# Fitting an antibody to a winged helix-turn-helix regulator

An arginine sat in a loop of the target, a winged helix-turn-helix transcriptional regulator from a Candidatus Saccharibacteria bacterium. The starting antibody Fv met it with a tyrosine, a phenylalanine and an aspartate. All structures and outcomes here were computed, and none was measured.

Target: MIKTNNVEILKALADETRLRLLSKIVDSKRPTLTCEIIDSCASFLELSQPTISHHINKLVLAGILNEHKQSKQKAYTLNFMLLESIGIDIAKLSNQ

Starting Fv: VH: EVQLVESGGGLVQPGGSLRLSCAASGFTLRDYYTHWVRQAPGKGLEWVGLIYANLGVTIYDPKFQDRATISADNSKNTAYLQMNSLRAEDTAVYYCARQNQVGIDYWGQGTLVTVSS VL: DIQMTQSPSSLSASVGDRVTITCRASRDIRFYVNWYQQKPGKAPKVLIYYADILEEGVPSRFSGSGSGTDYTLTISSLQPEDFATYYCLQSFRAPLTFGQGTKVEIK

The predicted pose of the binder on its target:
Amino acid sequence: MIKTNNVEILKALADETRLRLLSKIVDSKRPTLTCEIIDSCASFLELSQPTISHHINKLVLAGILNEHKQSKQKAYTLNFMLLESIGIDIAKLSNQ
Amino acid sequence: EVQLVESGGGLVQPGGSLRLSCAASGFTLRDYYTHWVRQAPGKGLEWVGLIYANLGVTIYDPKFQDRATISADNSKNTAYLQMNSLRAEDTAVYYCARQNQVGIDYWGQGTLVTVSS
Amino acid sequence: DIQMTQSPSSLSASVGDRVTITCRASRDIRFYVNWYQQKPGKAPKVLIYYADILEEGVPSRFSGSGSGTDYTLTISSLQPEDFATYYCLQSFRAPLTFGQGTKVEIK
């Protein structure tokens, strides 16, 4: 049975750029994204800083990424437990 | 000051029910995952389930799913655990715990439920 | 379900000793492991999350490491206040599962 909030998660996943972002996180040795204003996130995704911030925020608001302060940087971890709880295999879904 | 206070424990007969409360203060409960974890006397920690009210998510350990219900009342900033069909092995201290963005960071002091005739 | 096998189940050590506690998951948990300390009659307290991130206010003698299925909590120089039971918890998949605990006793 689909809960109303599952729709918001699916809406957050229904974007090519966000799926590409998640694919990079899933494929990394450590499925975390340390996105400071340093070039690693922007270069990693070939996006402008405002564009990547927009997409990351959508994933955070939907609970797909957990935002966490690590020292003076923001880090984001993928919420595998949430996605699996609604039947989503994120590795398969994002592997496009 | 982040605080979680469990209540509603006590002595229950086998086949009975429990309804535990987890009153949160110092943060807005619906913005965090709230877990229920129990610990039988002298034993280890056992996860029961969680609620994330902002997304309407509840997840249970399958062994409790038929008889446990986790809910929240956002106006009271309180989460609840209802368990039915209690058995002696359900005797435990029941904790509620908050999950921040990276893990469970605050625990209540727990409330003891004793299931005995 | 992901089984967490924690070892040893108990140990005795002297103040100043290096203590190592391990958890082995039945499958890869991708660093989604937290470590908790519990003193008698008290609720658990988080030490380490996401395998190796130290919780704020936790002494630097505590550290975490590992990858894949094997994770370790290390106390570099055991102090009298460190006698407690330690638990690992995997949060990669529901149901969340704890190791069975390691009781650390001070000689």
């Amino acid at each position: 049975m689909i809960k109303t909030n599952n729709v918001e998660i699916l809406k957050a996943l229904a974007d090519e750029t966000r799926l590409r972002l998640l694919s990079k996180i899933v494929d990394s040795k450590r499925p975390t994204l340390t996105c400071e204003i340093i070039d690693s996130c922007a270069s990693f995704l070939e996006l402008s800083q405002p564009t990547i911030s927009h997409h990351i925020n959508k994933l955070v608001l939907a609970g797909i990424l957990n935002e966490h302060k690590q020292s003076k940087q923001k880090a984001y971890t993928l919420n595998f437990m949430l996605l699996e709880s609604i039947g989503i295999d994120i590795a398969k879904l994002s592997n496009q | 000051e982040v605080q979680l206070v469990e209540s509603g424990g006590g002595l229950v007969q086998p086949g009975g029910s429990l309804r535990l409360s987890c009153a949160a203060s110092g943060f807005t409960l619906r913005d965090y995952y709230t877990h229920w974890v129990r610990q039988a006397p002298g034993k280890g920690l056992e996860w029961v389930g969680l609620i994330y009210a902002n997304l309407g998510v509840t997840i249970y350990d399958p062994k409790f799913q038929d008889r446990a219900t986790i809910s929240a009342d956002n106006s009271k900033n309180t989460a609840y655990l209802q368990m039915n069909s209690l058995r002696a092995e359900d005797t435990a201290v029941y904790y509620c715990a908050r999950q921040n963005q990276v893990g469970i960071d605050y625990w209540g002091q727990g409330t003891l439920v004793t299931v005995s005739s | 379900d992901i089984q967490m096998t924690q070892s040893p189940s108990s140990l005795s050590a002297s103040v100043g000793d290096r203590v190592t506690i391990t958890c082995r998951a039945s499958r890869d948990i991708r660093f989604y492991v937290n470590w908790y300390q519990q003193k008698p009659g008290k609720a658990p307290k988080v030490l380490i999350y996401y395998a190796d991130i130290l919780e704020e206010g936790v002494p630097s003698r505590f550290s975490g490491s590992g990858s894949g299925t094997d994770y370790t909590l290390t106390i570099s120089s055991l102090q009298p206040e460190d006698f407690a039971t330690y638990y690992c918890l995997q949060s990669f998949r529901a149901p969340l599962t704890f190791g069975q605990g390691t009781k650390v006793e001070i000689k």

H: and L: mark the antibody's heavy and light chains, each numbered sequentially, and target residues have no prefix. Each mutant was built on, and compared with, the best design so far, called the baseline.

## 1. L:F31->K

L:F31, in CDR-L1, lay against target loop residues K29 and R30. After the replacement, the binder was predicted to hold the target far more loosely. No reliable pose emerged. Lysine probably brought unwelcome positive charge to these basic residues, besides removing the ring.

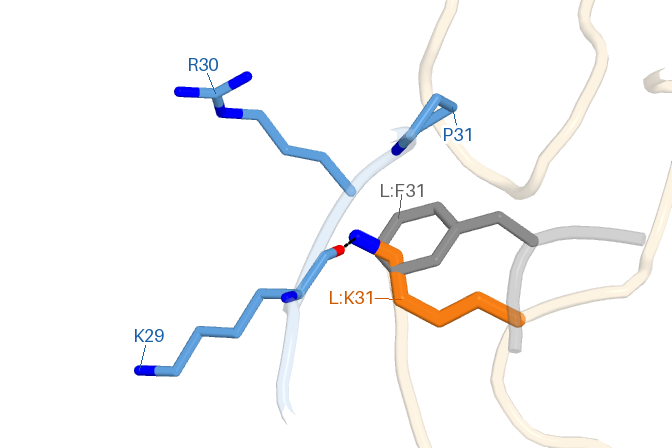
L:F31->K near K29, R30 and P31, with the old side chain gray, the new one orange and target residues blue. The close-ups each come from a single predicted structure, whose polar contacts are dashed; the description keeps to bonds found in a majority of the models.

## 2. H:L55->F + L:D52->Q

In CDR-H2, H:L55 touched N5 and hydrogen-bonded to it through its own backbone. In CDR-L2, L:D52 formed a salt bridge with R30. Against the baseline, the mutant ranked far lower for predicted binding. Its pose was uncertain. Neutral glutamine cannot form a salt bridge, but the bulkier phenylalanine may also have contributed.

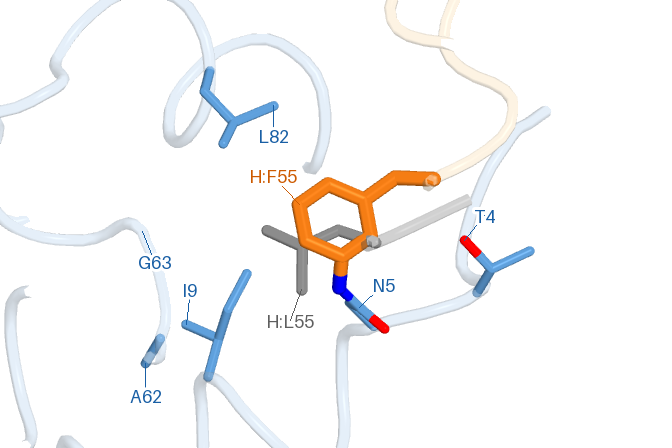
H:L55->F near N5, A62, G63 and L82.

## 3. H:G56->D + L:D52->E

The backbone of H:G56, in CDR-H2, hydrogen-bonded to K3, while L:D52 paired with R30. Computed binding after these replacements was far weaker, with no dependable pose. Glutamate kept the charge but lengthened the side chain, and losing glycine may have strained the loop. Either could have been responsible.

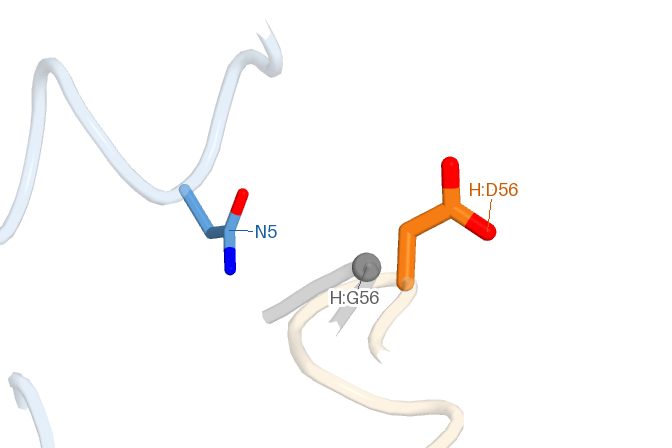
H:G56->D near N5.

## 4. H:N54->I

H:N54, also in CDR-H2, made a backbone hydrogen bond to N5. The replacement produced weaker predicted binding. Isoleucine made no lasting contact with the target, perhaps because its branched, nonpolar side chain shifted the loop.

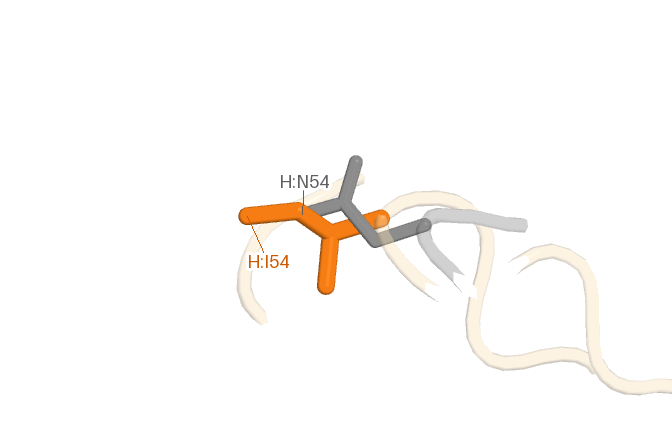
H:N54->I, with no target residue close enough to draw.

## 5. L:F31->L

This replacement again removed the ring beside K29 and R30. The mutant was expected to bind far less strongly than the baseline, and could not be placed reliably. Since leucine is uncharged and hydrophobic, the result suggested that phenylalanine's flat shape mattered too.

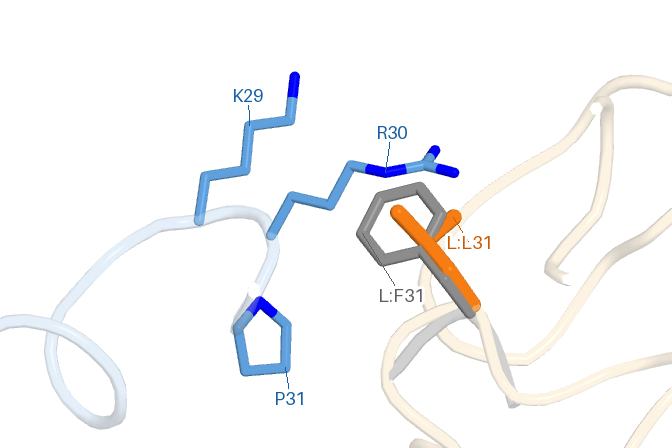
L:F31->L, laid onto the earlier design's pose, near K29, R30 and P31.

## 6. H:T58->I

H:T58, in CDR-H2, only grazed K3. According to the model, the replacement likely enhanced binding, and the mutant became the baseline. Isoleucine had no persistent contact with the target, so the contacts did not explain the gain.

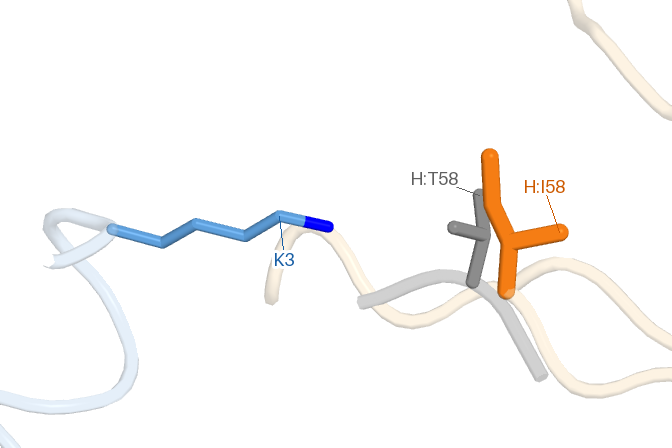
H:T58->I near K3.

## 7. L:R30->V + L:I53->Y

L:R30, in CDR-L1, hydrogen-bonded to the backbone of V26 and S28 and rested on P31. L:I53, in CDR-L2, brushed R30, H68 and Q70. After both replacements, the modelled hold on the target was far looser.

Valine kept only the P31 contact, and L:F31 lost K29. The new tyrosine lay against H68 and Q70, and L:Y50 gained a bond to the P31 backbone, but these apparently did not make up for the lost arginine bonds.

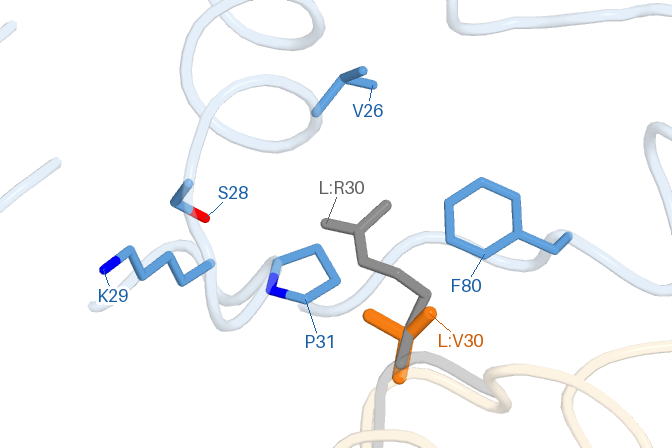
L:R30->V near V26, S28, K29 and P31.

## 8. H:V102->L + L:Y32->F

H:V102, in CDR-H3, touched H68 on a target strand. L:Y32, in CDR-L1, contacted P31, T77 and F80 and hydrogen-bonded to the L78 backbone. The mutant ranked above the baseline for predicted binding and replaced it.

Leucine still met H68, and phenylalanine kept the ring contacts without the hydrogen bond, which was evidently dispensable. Better nonpolar packing at either position could have explained the gain.

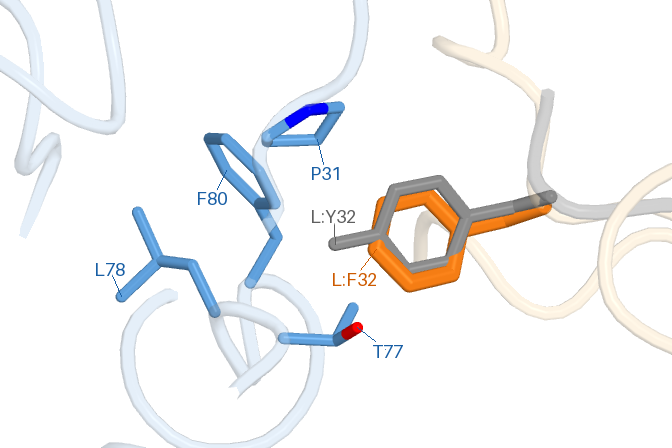
L:Y32->F near P31, T77, L78 and F80.

## 9. H:L102->D + L:D52->N

H:L102 rested on H68, and L:D52 paired with R30. Predicted binding after the replacements was far weaker, and the pose was unresolved. Putting a charge into a packing contact and removing one from a salt bridge were both plausible causes.

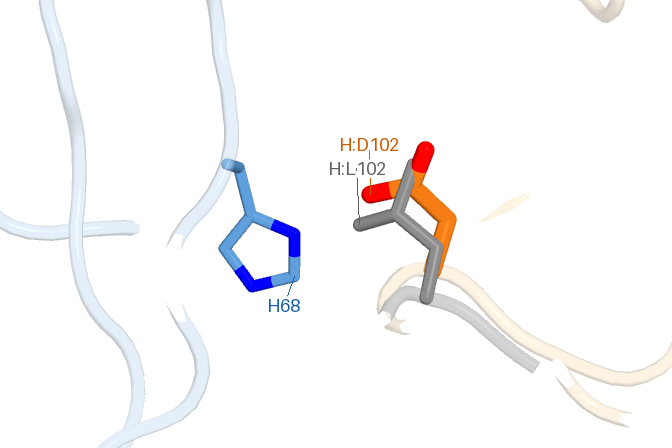
H:L102->D near H68.

## 10. H:Y33->S + L:L96->Q

H:Y33, in CDR-H1, hydrogen-bonded to N79, and L:L96, in CDR-L3, lightly touched M81. The pair left computed binding about the same, and the baseline was kept.

Serine made no regular contact, while glutamine settled against M81. H:Y52 and H:L55 gained L82, but H:L50 lost M81 and H:L55 lost A62. These changes may have balanced out.

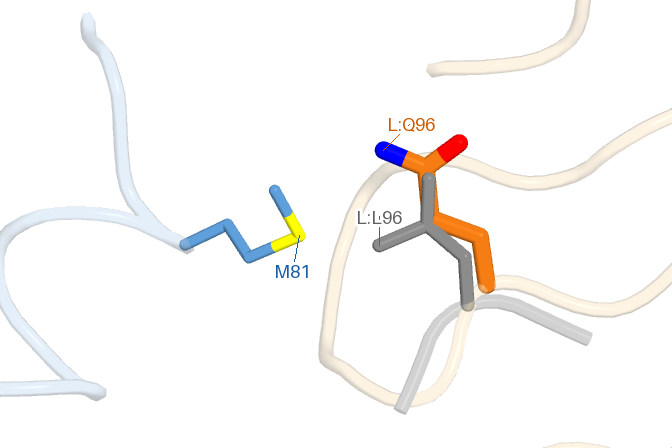
L:L96->Q near M81.

## 11. H:L55->R + L:S91->I

H:L55 now touched A62 while keeping its backbone bond to N5, and L:S91, in CDR-L3, skimmed M81. This mutant was expected to bind far less strongly, and had no trustworthy pose. Arginine may have suited its largely nonpolar surroundings poorly, or isoleucine may have crowded the interface.

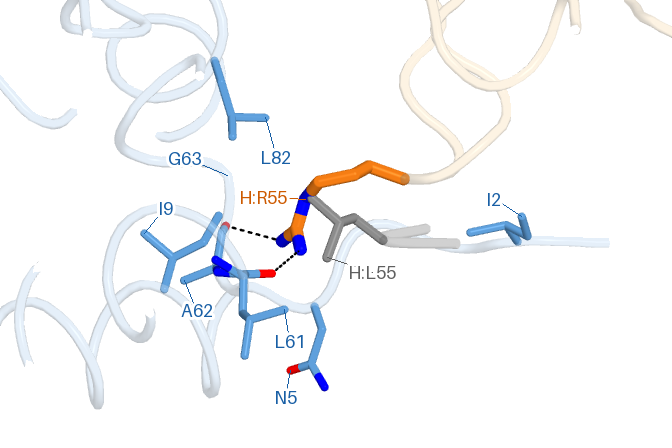
H:L55->R near N5, L61, A62 and L82.

## 12. H:L55->F + L:Y50->P

H:L55 met N5 and A62. L:Y50, in CDR-L2, lay against R30 and T77 and hydrogen-bonded to T32 and, through its backbone, to R30. The model indicated that the pair likely diminished binding greatly.

Phenylalanine kept the N5 bond and spread across N5, A62, G63 and L82, whereas proline held none of the tyrosine's contacts. That loss was the likelier cause, though neither replacement was tested alone.

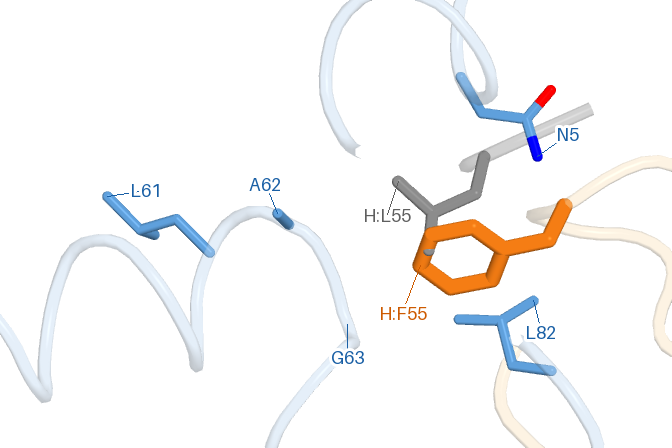
H:L55->F near N5, A62, G63 and L82.

## 13. H:L102->V + L:F92->L

H:L102 contacted H68, and L:F92, in CDR-L3, lay against the helical F80. After the replacements, the binder was predicted to grip far more loosely. Both smaller residues kept their partners, although H:L55 lost A62. Leucine may have covered F80 less well than a ring, but this mutant also undid part of an earlier favorable pair.

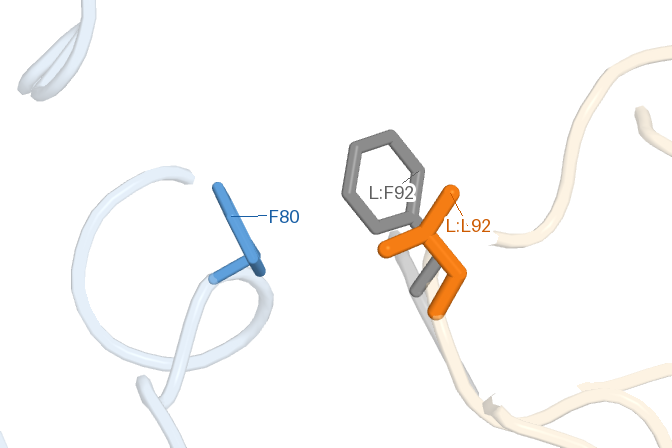
L:F92->L near F80.

## 14. H:L102->I + L:F92->A

These replacements altered the same contacts with H68 and F80. Compared with the baseline, the mutant ranked far lower for computed binding and gave no convincing pose. Alanine probably left a gap beside F80, though isoleucine's different branching may have cost something too.

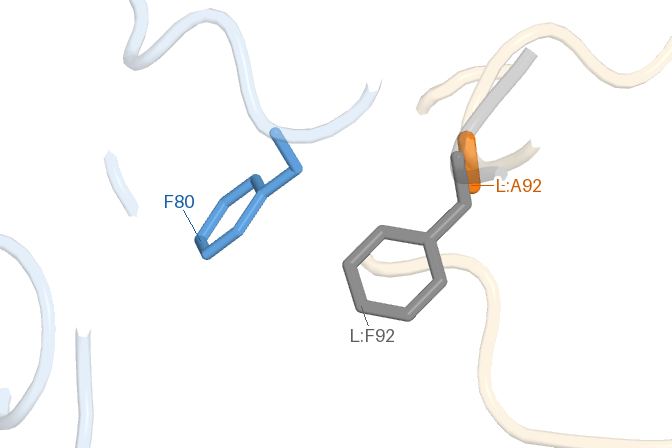
L:F92->A near F80.

## 15. H:I58->T + L:F32->L

H:I58 had no consistent target contact, while L:F32 spanned P31, T77 and F80. Modelled binding after the replacements was far weaker.

Threonine grazed K3 again, and leucine kept only F80. The pose shifted, breaking the hydrogen bonds from L:R30 to S28 and from L:Y50 to T32. The ring may have held this region in register, although reversing the gain at H:58 presumably contributed.

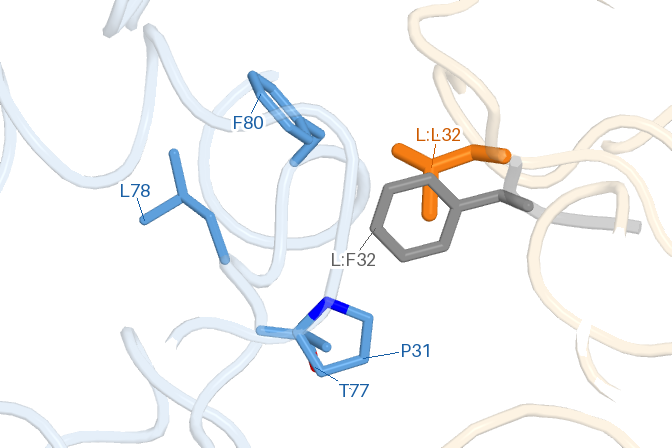
L:F32->L near P31, T77 and F80.

## 16. H:N54->R + L:F92->Y

By this stage H:N54 no longer contacted the target steadily, and L:F92 lay against F80. The pair produced tighter predicted binding and became the baseline.

Arginine hydrogen-bonded to the L61 backbone, tyrosine preserved the aromatic contact with F80, and H:L55 moved from A62 to L82. Arginine offers both the reach and the hydrogen-bond donors that isoleucine lacked, but its share of the gain could not be separated from tyrosine's.

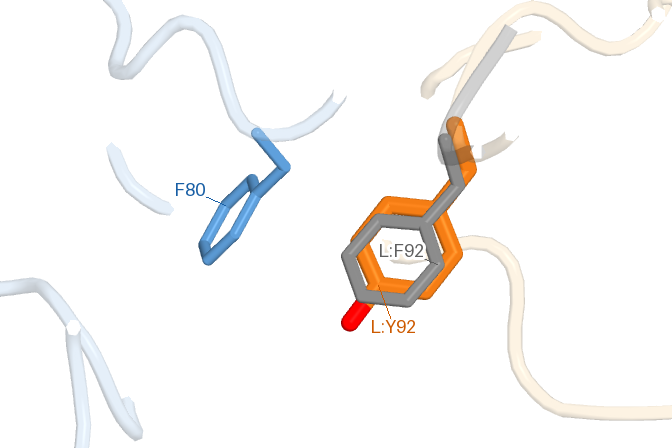
L:F92->Y near F80.

## 17. H:I59->Y

H:I59, in CDR-H2, rested against the helical S85. The mutant was expected to bind less strongly than the baseline. Tyrosine still touched S85, and L:I53 gained Q70, so the contacts offered no clear explanation.

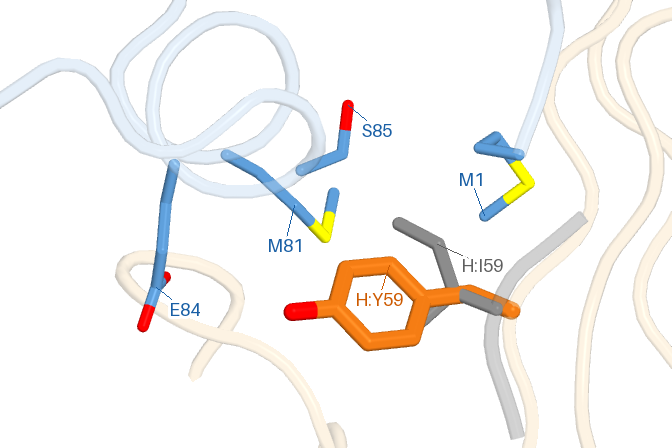
H:I59->Y near M81, E84 and S85.

## 18. H:L102->Q + L:F31->W

H:L102 met H68, and L:F31 lay across K29 and R30. By the model's account, these replacements likely reduced binding by a wide margin.

Glutamine stayed on H68, and neighboring H:Q101 gained a bond to the E67 backbone. However, tryptophan touched only K29, and H:L55 lost L82. The larger ring may have fitted the loop poorly, though the polar glutamine could also have been responsible.

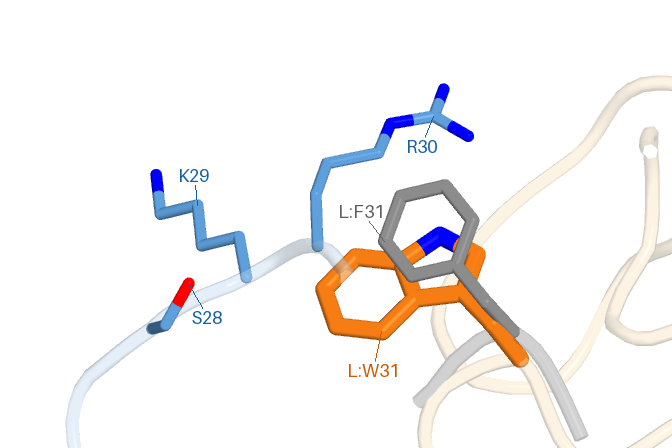
L:F31->W near S28, K29 and R30.

## What the predictions favored

The best design was mutant 16, carrying H:N54->R + H:T58->I + H:V102->L + L:Y32->F + L:F92->Y. Its interface was modelled with confidence, and its predicted binding was far stronger than that of the starting Fv.

Final Fv: VH: EVQLVESGGGLVQPGGSLRLSCAASGFTLRDYYTHWVRQAPGKGLEWVGLIYARLGVIIYDPKFQDRATISADNSKNTAYLQMNSLRAEDTAVYYCARQNQLGIDYWGQGTLVTVSS VL: DIQMTQSPSSLSASVGDRVTITCRASRDIRFFVNWYQQKPGKAPKVLIYYADILEEGVPSRFSGSGSGTDYTLTISSLQPEDFATYYCLQSYRAPLTFGQGTKVEIK

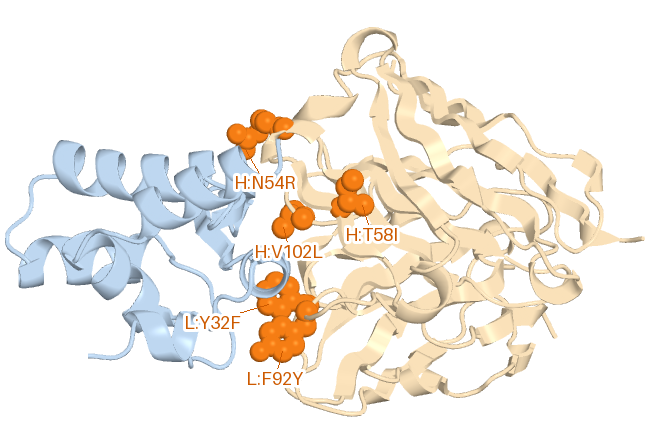
The final complex, with the target pale blue, the binder pale orange and side chains that differ from the start as orange spheres.

Along the target loop from V26 to T32, the predictions favored phenylalanine at L:31 against K29 and R30, tyrosine at L:50, aspartate at L:52 for the salt bridge, and arginine at L:30 to bond with the backbone. Around F80 they favored aromatic rings, with phenylalanine at L:32 and tyrosine at L:92. Of these positions, only L:31 was tested alone.

On the heavy chain, the favored design placed leucines at H:102 against H68 and at H:55 against N5 and L82, with arginine at H:54 reaching the L61 backbone. Isoleucine was preferred at H:59 and, for unclear reasons, at H:58. The salt bridge from L:R93 to E84 remained but was never tested.

The predictions argued against lysine or leucine at L:31, isoleucine at H:54 and tyrosine at H:59. Paired replacements also counseled against altering L:D52, putting a charge at H:55 or H:102, or trading the light chain's aromatic contacts for smaller, nonaromatic side chains.